The target is bacterial dTDP-glucose 4,6-dehydratase 2: MRSYVKTYGLDAVITRCSNNYGPYQFPEKLIPLMIINAWNDRELPVYGDGRNVRDWIYVDDHCRGIVQVAENGRCGEVYNMGGDAEKENIQIVRIILSALDKPESLIRFVTDRPGHDFRYAMDFSKIAGEIGWKPEHEFEEGMEKTIQWYLGNKPWWERILSGTYQQYYERMYGNR

The starting binder is a nanobody, numbered sequentially along its chain: EVQLVESGGGLVQAGGSLRLSCVASGIVKRIGMMAWYRQPPGNERDWVATILRETARYADSVKGRFTVSRDNAKNTLYLQMNSLEPEDTATYYCWDILRAIWGQGTLVTVSS

Predicted starting complex, target first:
């Protein structure tokens, strides 16, 4: 989940968003991690039974909302952005496996992190009403673009994985 | 509700060609991520091909002989099958990845 950016200043506005997804996300995030691991025939670690629900906002929609709030938002106000795409984590993992023709036997259920059961849903009625922003990508379209991007941009994510994120992955998901 | 209906199956001689269609009906903006699977008689379903946007991937056994494509205006997925072999005999199913739904299948029989 991407956190909102908070800026203090004379003409600052605050945005909050649900879970971002799309191109250029670091491989530690759920969707890129599952795509890369599935593509490489590695285990897909899923916390608990995977039924935690998240709302997903496509990166282009989020970026467009940030610009629109910067241009048209009221000073000192908070604007929430959501993708109108609530999904269980296991549903996302199954979509990715199916899209990559990989077996569900790659799924490895791991012990859930303490306190990680928060269901995150964003009411974006304020930004919609005041600015006219709404998410424009349906989840299928956004996921299709995301999977395609990672399959077509192997040099980018391989560079990130060359050692540094292997150590992070072992610390976060190893022996869980 | 979205439904998938395959057609174009039939009996064909080895070396021949067939074109399968999978029409998505119901409230569908676009068909999205789609795949073809096949189930030989007495066997499990095997992956044949997957299409994501403009990129297609194929099982090794069909590479160079089969081509998947889609026509978003018609909500139709296609599978062009060339140089058919008796081992291609199966019921062919289309699969909608996001919605997790199968079509009813269309039988392809390749005679030697």
């Amino acid at each position: 989940m991407r956190s909102y950016v908070k800026t203090y200043g004379l003409d600052a506005v605050i945005t909050r968003c649900s879970n971002n997804y799309g191109p250029y996300q670091f491989p530690e995030k759920l969707i890129p991690l599952m795509i890369i691991n599935a593509w490489n025939d590695r285990e897909l670690p899923v916390y608990g039974d995977g039924r935690n629900v998240r709302d997903w906002i496509y990166v282009d929609d989020h970026c467009r909302g940030i610009v629109q709030v910067a241009e048209n938002g009221r000073c000192g106000e908070v604007y929430n952005m959501g993708g109108d795409a609530e999904k269980e984590n296991i549903q996302i993992v199954r979509i990715i496996l199916s899209a990559l023709d990989k077996p569900e036997s790659l799924i490895r259920f791991v012990t859930d992190r303490p306190g990680h059961d928060f269901r995150y849903a964003m009411d974006f009625s304020k930004i919609a009403g005041e600015i006219g922003w709404k998410p424009e990508h349906e989840f299928e379209e956004g996921m299709e673009k995301t999977i395609q991007w990672y399959l077509g941009n192997k040099p980018w994510w391989e560079r990130i994985l060359s050692g540094t994120y292997q150590q992070y992955y072992e610390r976060m998901y190893g022996n869980r | 509700e979205v439904q998938l209906v395959e057609s174009g199956g039939g009996l064909v001689q080895a070396g021949g060609s067939l074109r399968l269609s999978c029409v998505a009906s119901g409230i569908v903006k676009r068909i999205g991520m789609m795949a073809w699977y096949r189930q030989p008689p007495g066997n499990e379903r095997d992956w044949v091909a997957t299409i994501l946007r403009e990129t297609a991937r194929y099982a090794d056994s069909v590479k160079g002989r089969f081509t998947v494509s889609r026509d978003n205006a018609k909500n139709t997925l296609y599978l062009q099958m060339n140089s058919l072999e008796p081992e291609d005999t199966a019921t062919y199913y289309c699969w909608d990845i996001l919605r997790a739904i199968w079509g009813q299948g269309t039988l392809v029989t390749v005679s030697s």

Nothing here is measured: every structure and outcome comes from a computational prediction.

The short version for arginine in place of the binder's Thr50, in CDR2: likely much worse binding. Threonine hydrogen-bonds to target Asp101, whereas arginine lies against target Ala99 and bonds to its backbone. Binder Trp47 loses its hydrogen bond to Asp101, and binder Arg57 loses its bond to Ala99 and its packing against target Leu100. The longer side chain may crowd its neighbors. The starting design remains the template, the best design so far and the basis for the next candidate.

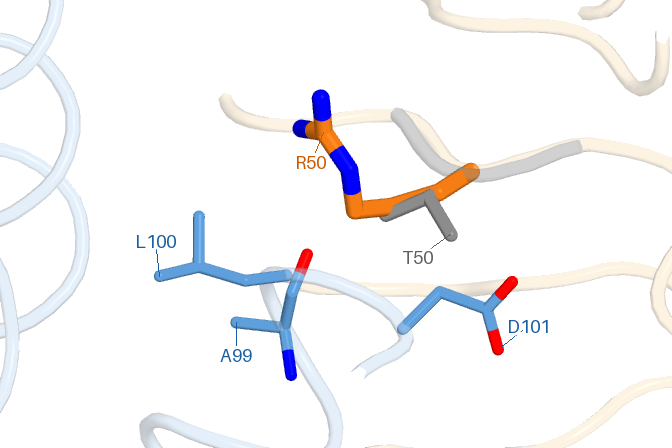
Arginine in place of Thr50, with the old side chain gray, the new one orange, and target Ala99, Leu100 and Asp101 blue. These views use one predicted model apiece and draw its polar contacts as dashes; the text counts only contacts that most of the models share.

Arginine in place of Gly32, in CDR1, is predicted to be unfavorable for binding. Glycine only grazes target Glu140 and Glu144, while arginine rests against these and Glu141. A positive charge looks well suited to this acidic patch, but it forms no salt bridge. Meanwhile, binder Arg30 loses its bridge to Glu144, and hydrogen bonds from binder Met33 and Trp47 disappear. The new packing probably fails to repay those losses, and the template keeps glycine.

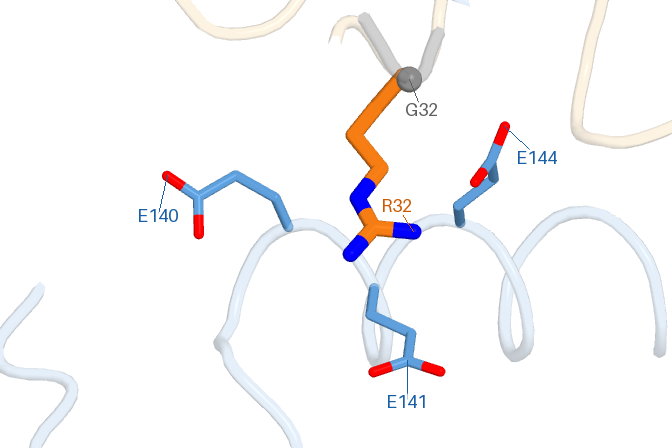
Arginine in place of Gly32, beside target Glu140, Glu141 and Glu144.

By the model's reckoning, the candidate with threonine in place of Ala56 is about as good a binder as the template. Neither residue makes a lasting contact with the target from this CDR2 position, so the added hydroxyl presumably has nothing to engage. Alanine stays.

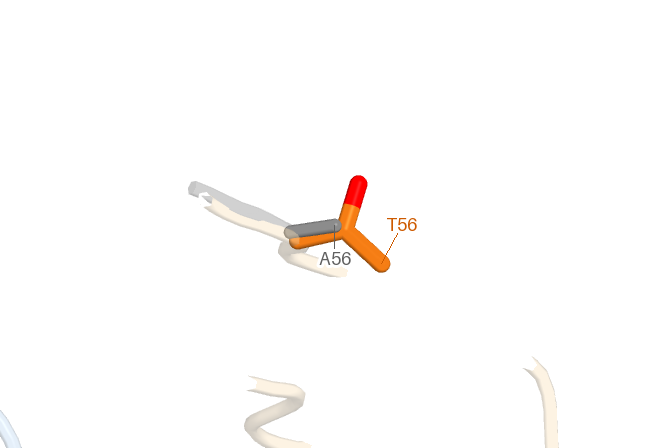
Threonine in place of Ala56, with no target residue near enough to draw.

For the candidate with asparagine in place of Trp95, in CDR3, predicted affinity falls sharply relative to the template. Tryptophan hydrogen-bonds to target Ser98, which the shorter asparagine scarcely reaches. Binder Trp47, Thr50 and Arg57 also lose their polar links to target Asp101. The large ring may therefore help seat this whole side of the nanobody, and it is retained.

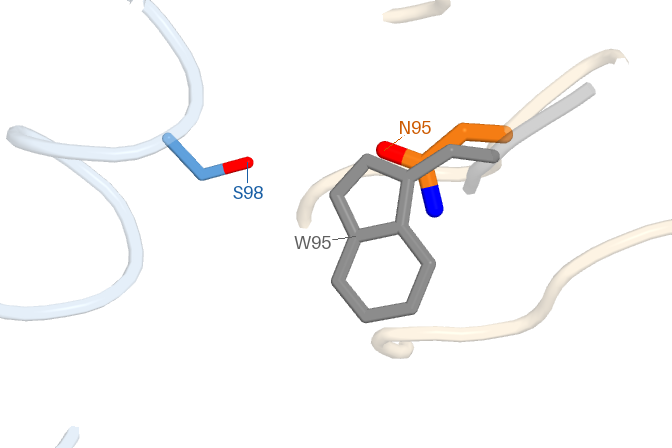
Asparagine in place of Trp95, beside target Ser98.

Introducing leucine in place of Ile97, in CDR3, is expected to lower binding greatly. Isoleucine nestles against Ile95, Ser98 and Ala99 on a target helix; with leucine, the model cannot place the binder reliably. These side chains are equal in size and similarly hydrophobic, but isoleucine branches closer to the backbone, which suggests that shape matters here. The template is unchanged.

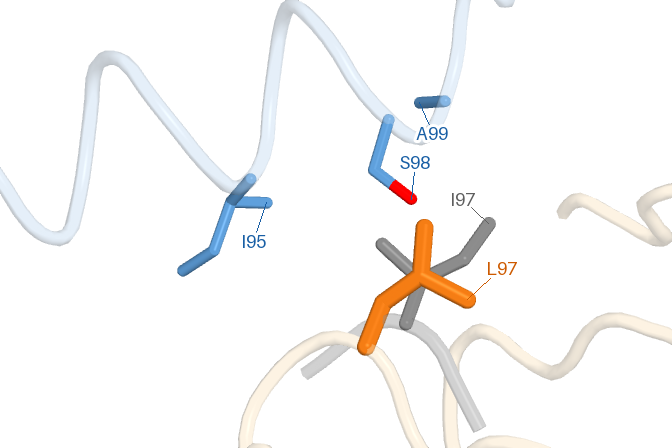
Leucine in place of Ile97, beside target Ile95, Ser98 and Ala99.

From the prediction, it seems that the candidate with tryptophan in place of the binder's Ile97 binds far less strongly than the template. The fit against target Ile95, Ser98 and Ala99 gives way to an uncertain docking arrangement. A bulky double ring plausibly cannot be accommodated so close to the helix. Isoleucine stays.

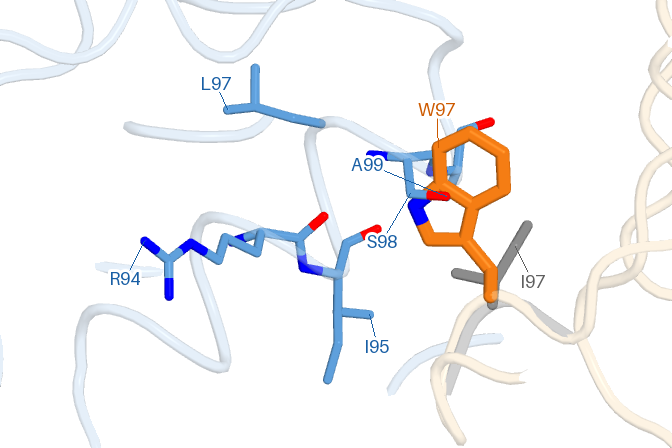
Tryptophan in place of Ile97, overlaid on the template's pose, with target Arg94, Ile95, Leu97, Ser98 and Ala99.

The short version for glycine in place of Arg53, in CDR2: better predicted binding. Arginine lies along target Glu144, Lys145 and Gln148, bringing its positive charge close to that of Lys145. Glycine gives up the packing but keeps the backbone hydrogen bond to Glu144, so relief of charge repulsion is a reasonable explanation. The gain comes even though binder Trp47, Thr50 and Arg57 lose their polar links to target Asp101, a warning against blaming earlier setbacks on those links alone. This candidate becomes the template.

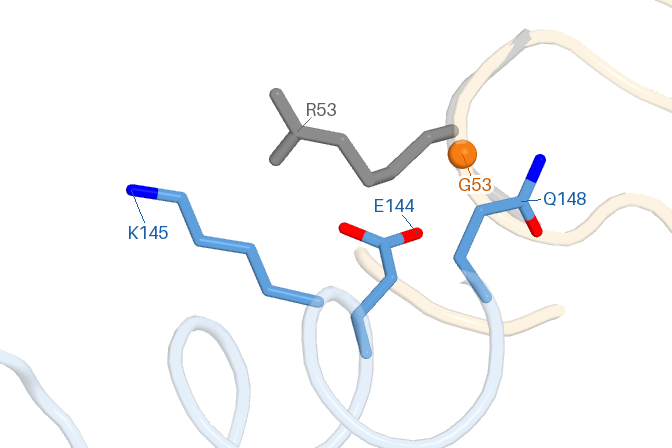
Glycine in place of Arg53, beside target Glu144, Lys145 and Gln148.

Alanine in place of the binder's Ile97 is computed to be highly unfavorable for binding compared with the new template. No dependable bound arrangement emerges. A lone methyl group probably leaves unfilled much of the space that isoleucine occupies against target Ile95, Ser98 and Ala99. The substitution is dropped.

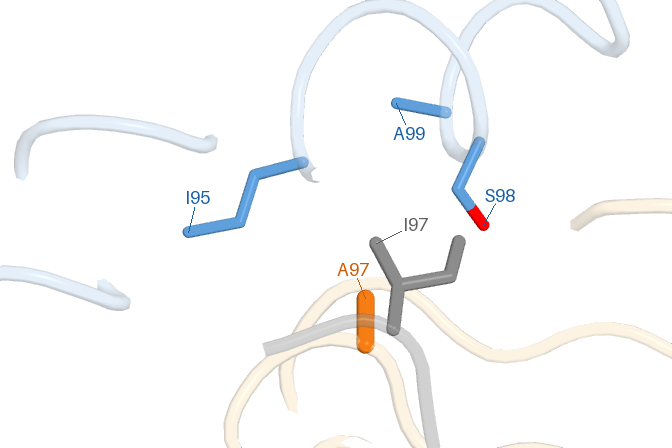
Alanine in place of Ile97, overlaid on the template's pose, with target Ile95, Ser98 and Ala99.

By the model's reckoning, the candidate with proline in place of Arg99, in CDR3, is a much weaker binder than the template. Arginine forms a salt bridge with target Glu140; with proline, the binder's position becomes uncertain. Proline both removes the charge and restricts the loop's backbone, and this candidate cannot separate the two effects. Arginine stays.

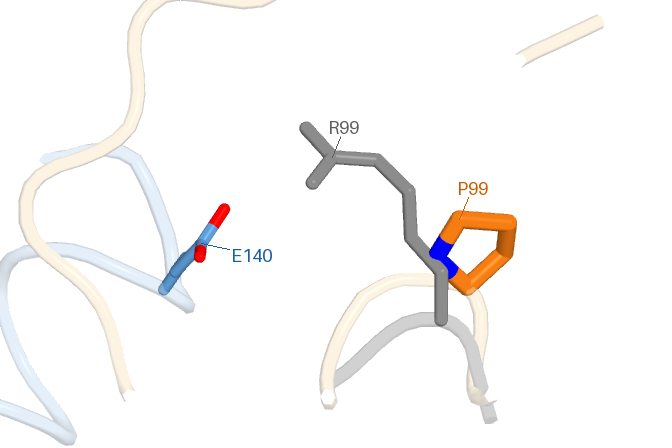
Proline in place of Arg99, overlaid on the template's pose, with target Glu140.

For the candidate with serine in place of the binder's Ile97, modelled affinity falls far below the template's. Again the complex is too uncertain to show new contacts. Small, polar serine is presumably a poor replacement for the hydrocarbon that covers target Ile95, Ser98 and Ala99. Together with leucine, tryptophan and alanine, it points to a need for isoleucine's particular shape, which the template keeps.

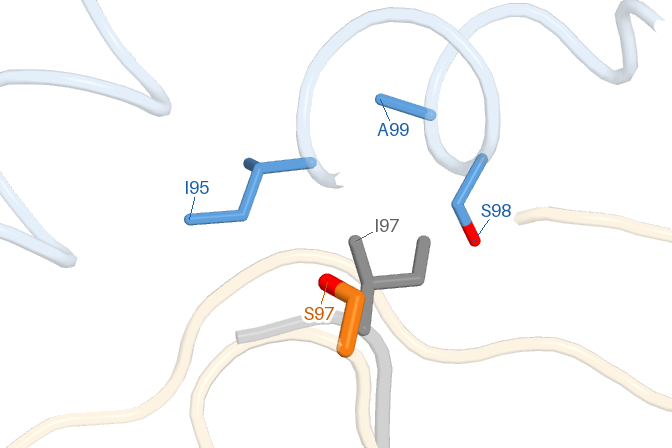
Serine in place of Ile97, overlaid on the template's pose, with target Ile95, Ser98 and Ala99.

Introducing lysine in place of Thr50, in CDR2, is predicted to lower binding severely. In the current template, threonine only brushes target Ala99, yet with lysine the binder finds no convincing placement. Since there is little direct contact to lose, the likelier problem is what lysine adds. As with arginine, a long, positive side chain seems not to fit, despite the nearby target Asp101. Threonine is retained.

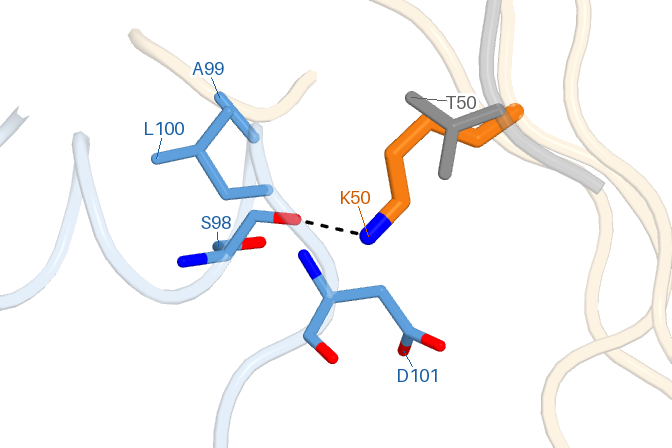
Lysine in place of Thr50, beside target Ser98, Ala99, Leu100 and Asp101.

In the model, the candidate with phenylalanine in place of Arg57, in CDR2, seems to bind less strongly than the template. Arginine leans on target Trp39 and Leu100 and hydrogen-bonds to the backbone of Ala99 and Leu100. The phenylalanine ring cannot donate such bonds and instead meets target Leu151. Binder Tyr37 gains a hydrogen bond to target Asp101, but apparently this does not make up the difference. The template keeps arginine.

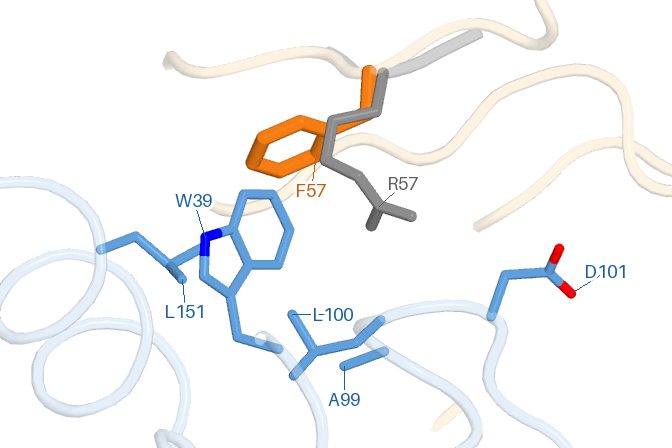
Phenylalanine in place of Arg57, with target Trp39, Ala99, Leu100, Asp101 and Leu151.

The short version for lysine in place of Gly32, in CDR1: worse binding is expected. In this template, glycine makes a backbone hydrogen bond to target Glu140. Lysine preserves it and adds packing against target Glu140 and Glu144, but the binder's framework Arg70 loses its salt bridge to Glu144. Both positive residues tried here thus cost an existing bridge, suggesting that they intrude on a glutamate that already has partners. Glycine stays.

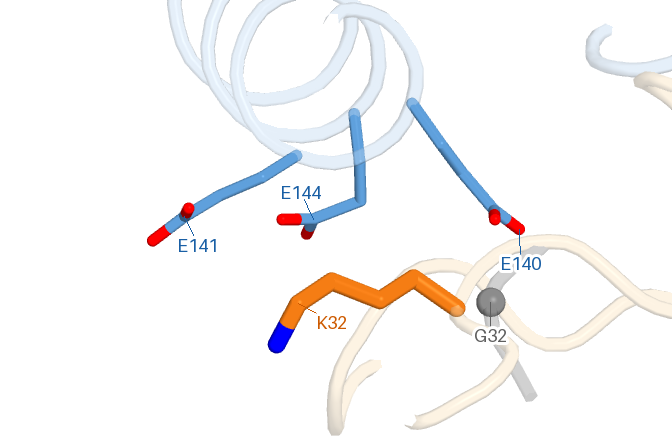
Lysine in place of Gly32, beside target Glu140, Glu141 and Glu144.

Tyrosine in place of Gly53, in CDR2, is predicted to be roughly neutral for binding. It keeps the backbone hydrogen bond to target Glu144 and restores packing along Glu144, Lys145 and Gln148. Binder Glu54 and Thr55 gain backbone hydrogen bonds to Gln148, and binder Tyr37 bonds to target Asp101, yet these additions bring no clear benefit. That residues as different as glycine and tyrosine fare alike supports the idea that arginine's drawback here is its charge. The template retains glycine.

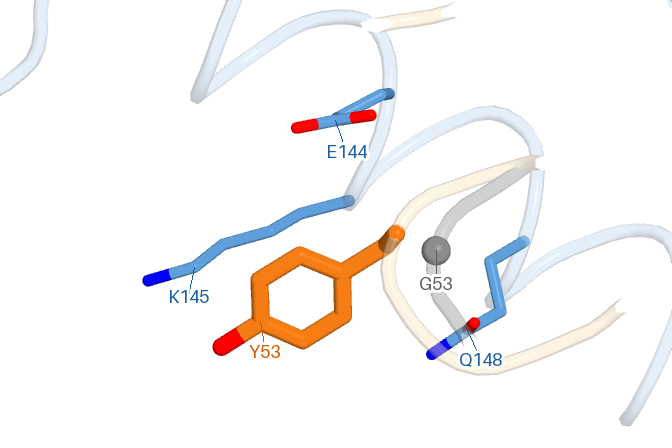
Tyrosine in place of Gly53, beside target Glu144, Lys145 and Gln148.

By the model's reckoning, lysine in place of Leu52, in CDR2, makes a far weaker binder than the template. Leucine has only glancing contact with target Ala99, Glu144, Ile147, Gln148 and Leu151, but the lysine candidate cannot be docked with any certainty. One plausible reason is the cost of drawing a charged group out of water into a partly hydrophobic space between helices. Leucine stays.

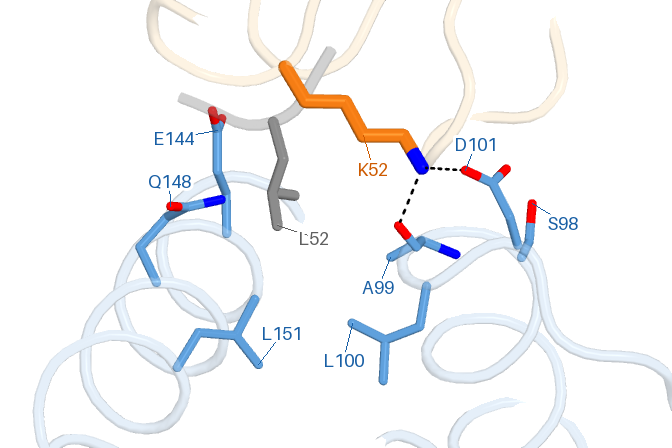
Lysine in place of Leu52, with target residues including Ala99, Asp101, Glu144, Gln148 and Leu151.

For the candidate with isoleucine in place of Leu98, in CDR3, computed affinity stays about level with the template's. Either side chain sits against target Ile95, Phe139 and Glu140, and binder Met33 picks up a contact with target Ile147. This site appears more tolerant of altered branching than binder position 97 next door. The substitution is not carried forward.

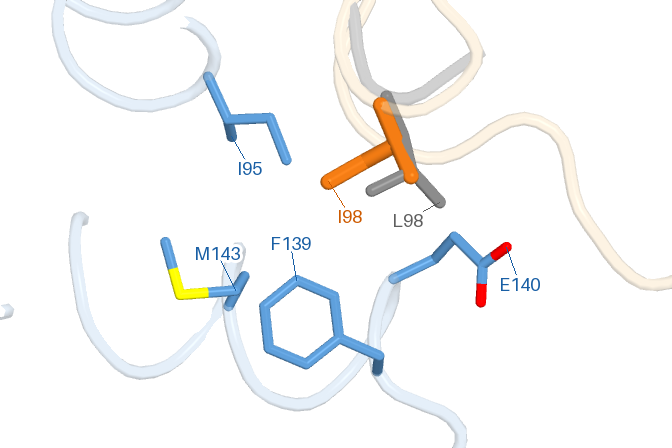
Isoleucine in place of Leu98, beside target Ile95, Phe139, Glu140 and Met143.

Introducing tyrosine in place of the binder's Leu98 is expected to raise binding above that of the template. The ring preserves leucine's contacts with target Ile95, Phe139 and Glu140, and the residue gains a hydrogen bond to target Lys87. A hydrophobic body with a polar tip probably suits this patch and its charged rim. Binder Tyr37 also bonds to target Asp101, though that bond appears in candidates that do not improve, making it a less persuasive explanation. This candidate becomes the template.

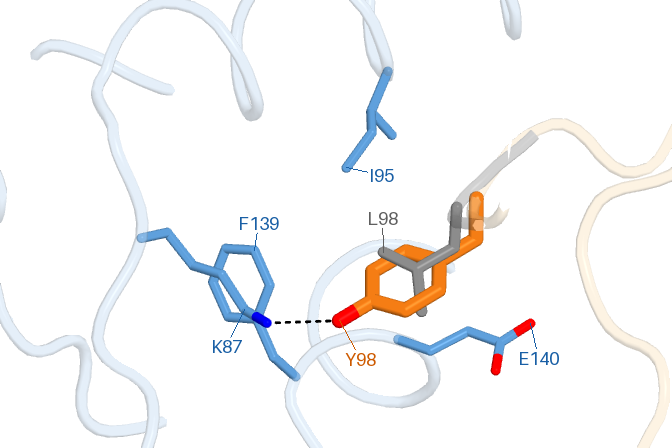
Tyrosine in place of Leu98, beside target Lys87, Ile95, Phe139 and Glu140.

The best design overall carries glycine in place of Arg53 and tyrosine in place of Leu98. Its interface is modelled with confidence, and it is predicted to bind far better than the starting nanobody.

Its sequence is: EVQLVESGGGLVQAGGSLRLSCVASGIVKRIGMMAWYRQPPGNERDWVATILGETARYADSVKGRFTVSRDNAKNTLYLQMNSLEPEDTATYYCWDIYRAIWGQGTLVTVSS

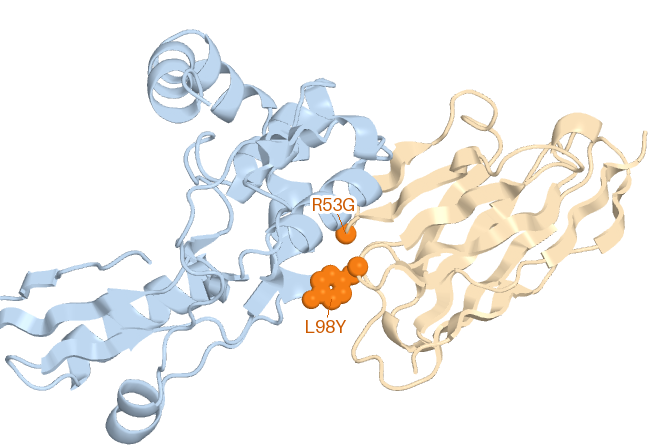
The whole final complex, with the target pale blue, the binder pale orange, and the substitutions at positions 53 and 98 as orange spheres.

Against this target, the predictions favor a CDR3 that fits closely along the helix bearing target Ile95, Ser98 and Ala99. On the binder, that means tryptophan at 95 to bond with target Ser98, isoleucine specifically at 97, and tyrosine at 98 to combine packing with a hydrogen bond to target Lys87. The target's acidic stretch is met by binder Lys29 at Glu138, binder Arg99 at Glu140, and binder Arg30 and Arg70 at Glu144, although only Arg99 among these is tested by substitution. In CDR2, the predictions prefer compact threonine at 50, hydrophobic leucine at 52, an uncharged residue at 53, and arginine at 57 to reach the target's backbone.

They disfavor long, positive side chains at binder positions 32, 50, 52 and 53, even where acidic target residues lie close by. They also disfavor asparagine at 95, any of the tested departures from isoleucine at 97, proline at 99 and phenylalanine at 57. Extra contacts alone do not reliably improve predicted binding: the favored substitutions remove a like-charge pairing or add a hydrogen bond while preserving the packing already in place.